The target is a transposase IS200-like domain-containing protein from a Spirochaetota bacterium.

Target sequence: MARKLRVQMPGLTYHITSRCIEWRKMLEEEYFKACFVEILRKAKEKYRFKLIAYCIMDNHIHLVVHTLEDGAPISRIVQYIKARFAEMYNKITGRTGPFWNERYKDSIIEFARDVFHYLLWLLWYLAYNPVRKNLCSDPTQYRYSSIRAYLDEKSDVGVSIDHHEYFMQLGDSFAQRVARFLRYDEAYRKRYSIAGWV

Starting nanobody, numbered sequentially: QVQLVESGGGLVQAGDSLRLSCAASGRISDIIFMGWFRQAPGKERERVASIIIRDGRTDYADSVKGRFTISRDNAKRTLYLQMNTLKPEDTAVYYCAAFDFDMDLYWGQGTQVTVSS

Every structure and binding outcome here is a prediction from modelled complexes, not a measurement.

## Mutant 1

The binder's Met103, in CDR3, rests against target Arg84 and Glu87, and its backbone hydrogen-bonds to Lys91. Is Met103→Glu a good or bad idea for binding?

Bad: predicted binding drops sharply, and the starting nanobody remains the working design. No reliable pose emerges. Glutamate may lose methionine's nonpolar packing while being repelled by Glu87.

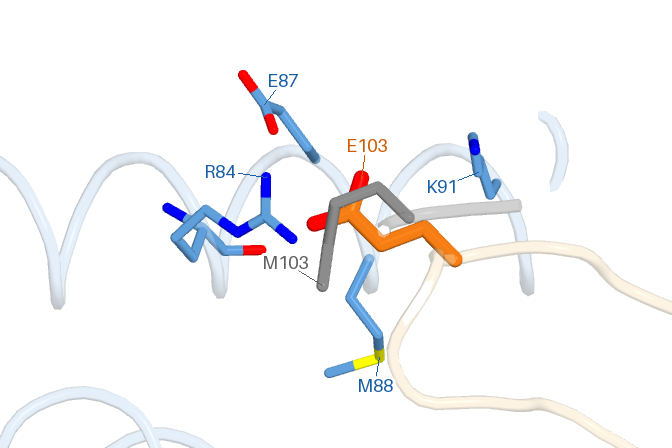
Met103→Glu near target Arg84, Glu87, Met88 and Lys91, with the old side chain gray, the new one orange and the target blue. In every panel, a dashed line is a polar contact in that particular model; the text follows the consensus of the predictions, so the two can differ.

## Mutant 2

In CDR2, Arg57 lies against the target's like-charged Arg143, while Leu105 in CDR3 grazes Lys91 and Ile92. How would you characterise the outcome of Arg57→Ile + Leu105→Phe?

Predicted binding improves greatly, and both changes enter the working design. Ile57 packs against target Glu30, Tyr31 and Ala34, Phe105 meets Lys91, and the binder's Ser50 gains a hydrogen bond to Tyr31. Charge relief and better packing could both contribute, but this mutant cannot separate the two changes.

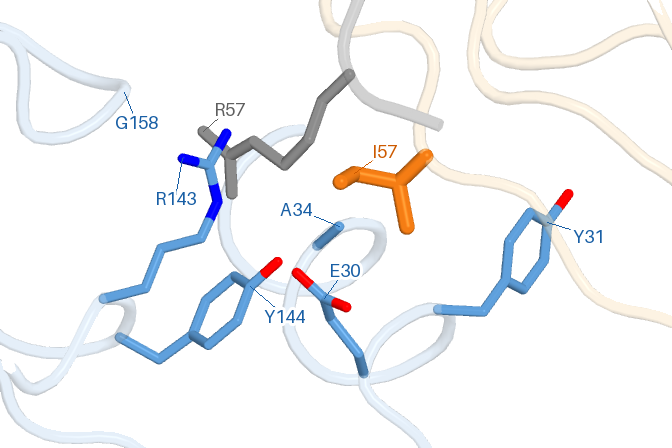
Arg57→Ile with target Glu30, Tyr31, Ala34 and Arg143.

## Mutant 3

Ile32, in CDR1, touches target Glu38 and Met88. Is Ile32→Phe enhancing, neutral or detrimental?

Enhancing, by prediction, so Phe32 joins the working design. The ring keeps both contacts and adds target Cys35 and Ile39, probably filling this largely nonpolar patch more fully.

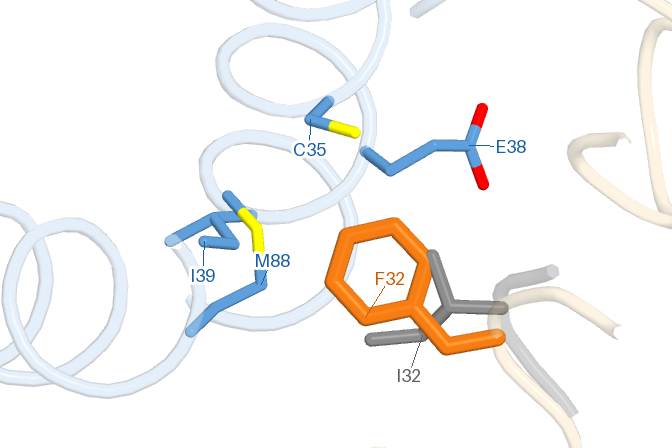
Ile32→Phe with target Cys35, Glu38, Ile39 and Met88.

## Mutant 4

Next door, the binder's Phe33 sits against target Met88 and Ile92. Is binding weaker or stronger with Phe33→Val?

Neither: modelled binding barely moves, and Phe33 stays. Valine keeps Ile92 and exchanges Met88 for Tyr31, while the binder's Phe99 and Phe105 also reach Ile92. The ring appears dispensable here.

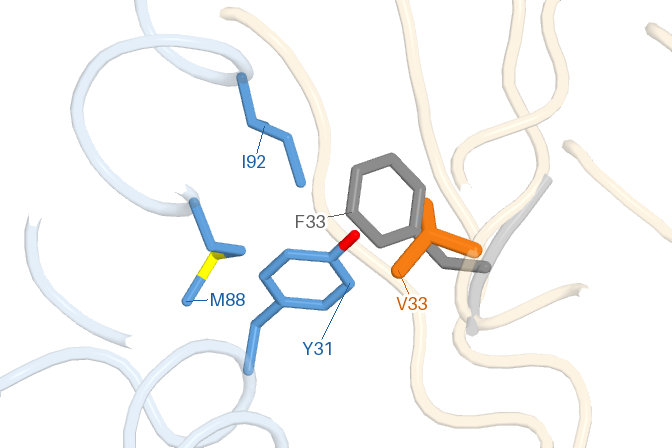
Phe33→Val with target Tyr31, Met88 and Ile92.

## Mutant 5

Asp30, in CDR1, forms a salt bridge with target Lys42, and the binder's Ile57 contacts Glu30, Tyr31 and Ala34. Is Asp30→Trp + Ile57→Asn a good idea?

No. Expected binding falls steeply, and neither change is kept. The model finds no dependable pose. Tryptophan cannot form the salt bridge and asparagine makes a packing position polar, so either could be responsible.

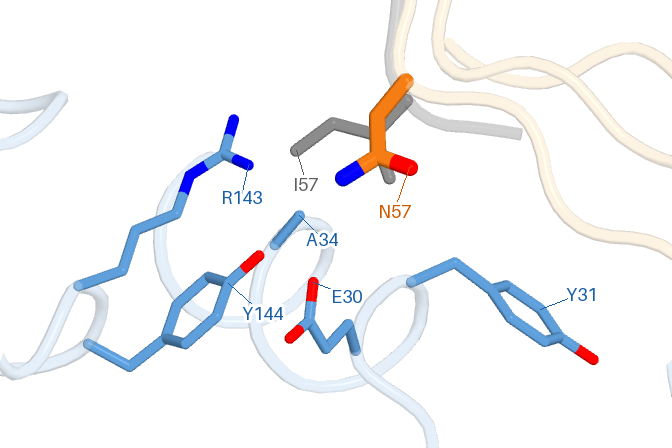
Ile57→Asn with target Glu30, Tyr31, Ala34, Arg143 and Tyr144.

## Mutant 6

The working design still has Ile57 against target Glu30, Tyr31 and Ala34. What does the lone reversion Ile57→Arg do?

It severely impairs predicted binding, so isoleucine stays. No trustworthy pose is found, although the starting nanobody had one with arginine. Lost packing and renewed repulsion from target Arg143 are plausible causes. This isolates the value of Ile57 in the present design.

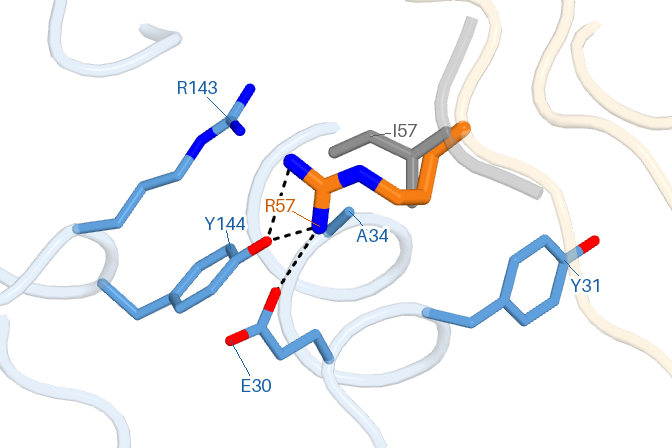
Ile57→Arg with target Glu30, Tyr31, Ala34, Arg143 and Tyr144.

## Mutant 7

Starting from the same isoleucine contacts, would you class Ile57→Trp as enhancing, neutral or detrimental?

Strongly detrimental in the model, and it is dropped. The binder has no convincing placement. Hydrophobicity alone seems insufficient: the double ring may be too bulky beside target Tyr31 and Ala34.

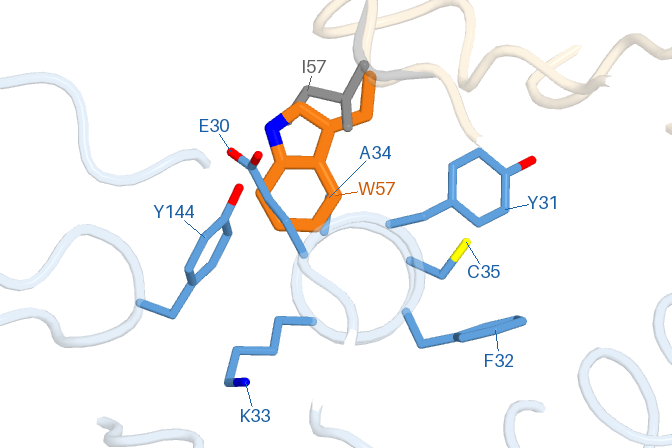
Ile57→Trp laid onto the earlier design's pose, with target residues including Glu30, Tyr31, Ala34 and Tyr144.

## Mutant 8

The binder's Phe33 still contacts target Met88 and Ile92. Does Phe33→Ile make binding weaker or stronger?

Stronger, as predicted, and Ile33 enters the working design. It keeps both contacts. Elsewhere, the binder's Phe99 and Phe105 reach Ile92 and its Asp102 backbone hydrogen-bonds to target Arg84, though Ile57 loses Ala34. Isoleucine may let its neighbours settle while covering more surface than valine.

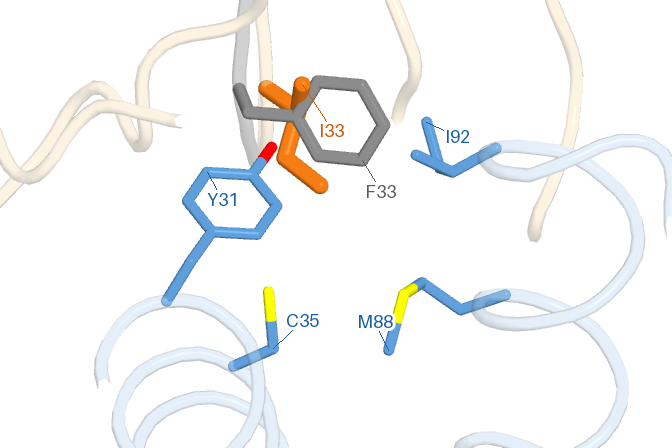
Phe33→Ile with target Tyr31, Cys35, Met88 and Ile92.

## Mutant 9

The binder's Met103 now lies along target Arg84, Glu87 and Met88, with its backbone bonded to Lys91. Is Met103→His a good or bad idea?

Bad, with a large predicted loss, so methionine stays. His103 makes no lasting target contact. The binder's Asp104 gains a salt bridge to Lys91, but its Phe32 loses Cys35, Ile39 and Met88. Since glutamate also fares poorly, this site probably prefers a flexible, nonpolar chain.

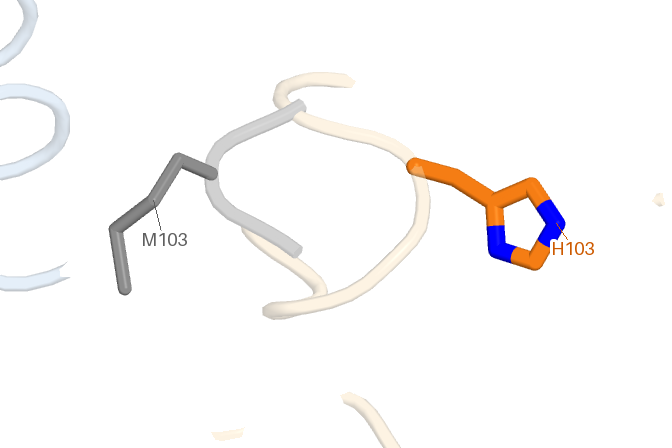
Met103→His, with the old binder laid onto the new pose and no target residues drawn.

## Mutant 10

The binder's Ile57 touches target Glu30 and Tyr31, and its Phe105 covers Lys91 and Ile92. What is the outcome of Ile57→Tyr + Phe105→Leu?

Computed binding is much impaired, and the working design stands. Tyr57 hydrogen-bonds to Glu30 and extends its packing to Ala34 and Arg143, whereas Leu105 only brushes Lys91. The Asp102 bond to target Arg84 also disappears. Bulk at 57 or thinner packing at 105 could outweigh the added contacts.

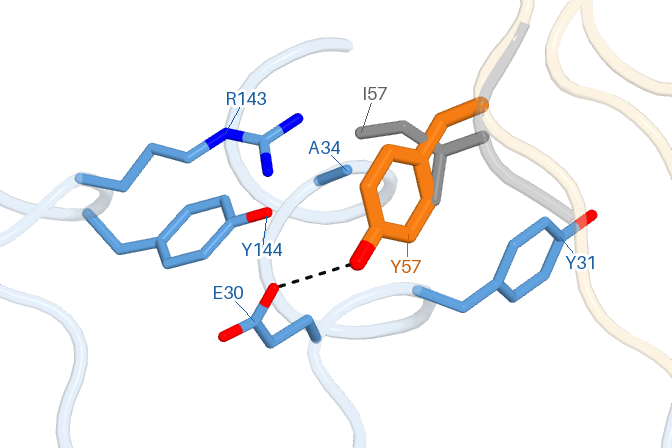
Ile57→Tyr with target Glu30, Tyr31, Ala34, Arg143 and Tyr144.

## Mutant 11

Ser50, in CDR2, hydrogen-bonds to target Tyr31. Is Ser50→Phe enhancing, neutral or detrimental for affinity?

The prediction is heavily detrimental, so Ser50 remains. Phe50 packs against Tyr31 and Ile92 but cannot make the hydrogen bond, and the binder's Phe105 loses Ile92. A small polar residue likely fits where a ring crowds its neighbours.

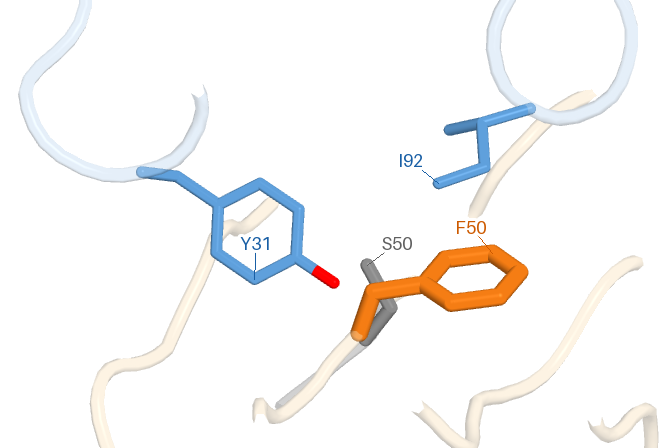
Ser50→Phe with target Tyr31 and Ile92.

## Mutant 12

The binder's Phe32 spans target Cys35, Glu38, Ile39 and Met88. Is binding weaker or stronger with Phe32→Leu?

Neither, according to the model, and Phe32 stays. Leucine retains only Glu38. However, the binder's Ile33 reaches Tyr31, and target Arg84 gains a salt bridge from Asp102 and a backbone hydrogen bond from Phe101. These may offset the lost packing.

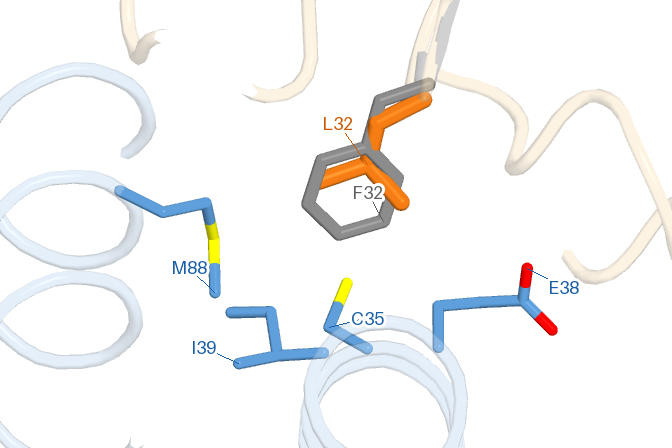
Phe32→Leu with target Cys35, Glu38, Ile39 and Met88.

## Mutant 13

In CDR2, Arg54 forms a salt bridge with target Glu38, hydrogen-bonds to the Gly158 backbone and lies against like-charged Arg41. The binder's Asp59 touches Tyr31 near acidic Glu29. Is Arg54→Val + Asp59→Glu a good idea?

No, predicted affinity drops, and both are discarded. Val54 merely touches Glu38, while Glu59 keeps aspartate's contacts. Losing arginine's polar bonds may cost more than escaping Arg41 saves, though neither change is tried alone.

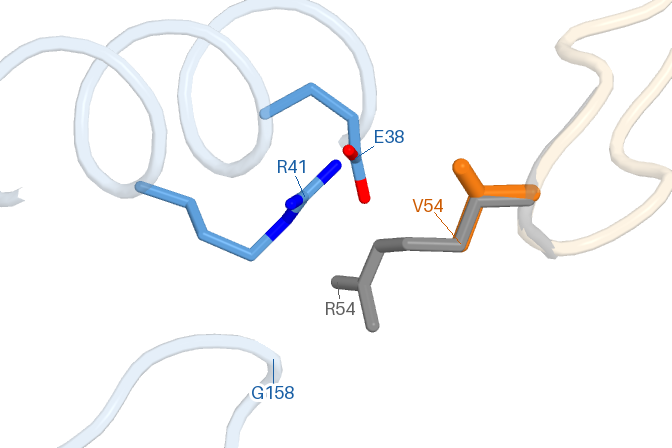
Arg54→Val with target Glu38, Arg41 and Gly158.

## Mutant 14

The binder's Ile33 rests on target Met88 and Ile92. How would you characterise Ile33→Leu?

Expected binding is essentially unchanged, and Ile33 stays. Leucine keeps Ile92 but loses Met88, suggesting that aliphatic size matters more than that particular contact.

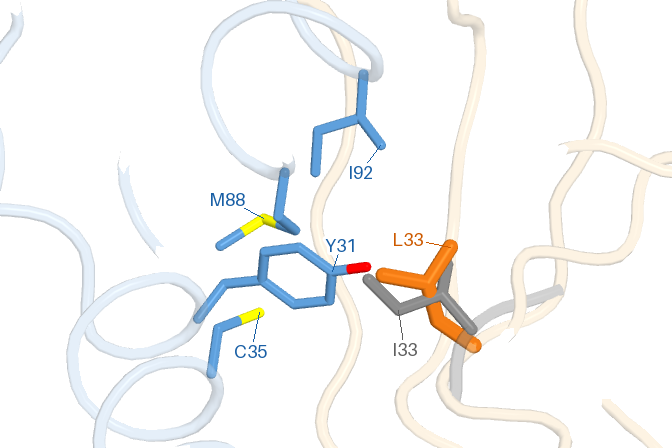
Ile33→Leu with target Tyr31, Cys35, Met88 and Ile92.

## Mutant 15

The binder's Phe32 contacts target Cys35, Glu38, Ile39 and Met88, while Thr58 in CDR2 skims Tyr31. How would you classify Phe32→Leu + Thr58→Arg?

It is predicted to be neutral, and neither change is adopted. The contacts shift as they do with Leu32 alone, and Arg58 hardly reaches Tyr31. Position 58 seems peripheral.

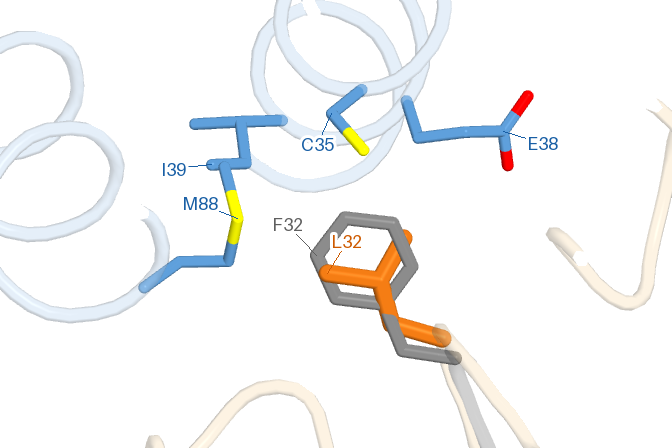
Phe32→Leu with target Cys35, Glu38, Ile39 and Met88.

## What the predictions favor

The best design is mutant 8, carrying Ile32→Phe + Phe33→Ile + Arg57→Ile + Leu105→Phe. Its modelled interface is confident, and its predicted binding is far better than the starting nanobody's.

Final sequence: QVQLVESGGGLVQAGDSLRLSCAASGRISDIFIMGWFRQAPGKERERVASIIIRDGITDYADSVKGRFTISRDNAKRTLYLQMNTLKPEDTAVYYCAAFDFDMDFYWGQGTQVTVSS

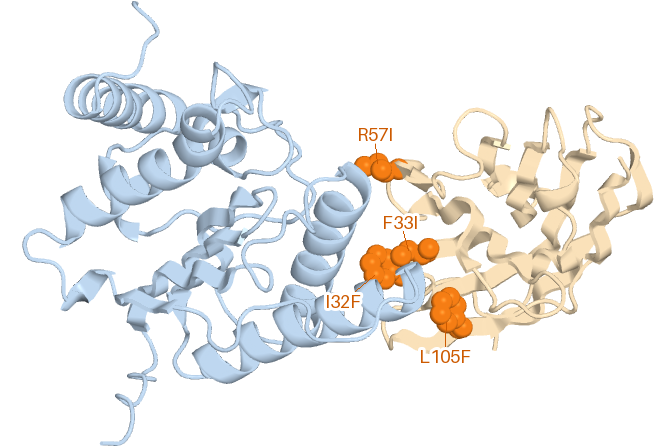
The final complex, with the target pale blue, the binder pale orange and changed side chains as orange spheres.

The predictions favor nonpolar coverage of the target's helical face. On the binder, that means phenylalanine or leucine at 32, isoleucine or leucine at 33 beside target Ile92, compact isoleucine at 57 against Tyr31, and methionine at 103 along Arg84, Glu87 and Met88. Phe99 and Phe105 cover target Lys91 and Ile92, though neither is varied alone.

Polar contacts complete the site. Binder Ser50 bonds to target Tyr31, while Asp30 and Arg54 pair with Lys42 and Glu38, with the evidence for those salt bridges coming only from double mutants.

The models disfavor arginine or tryptophan at 57, glutamate or histidine at 103, and phenylalanine at 50. Extra bulk appears to help only where there is room for it.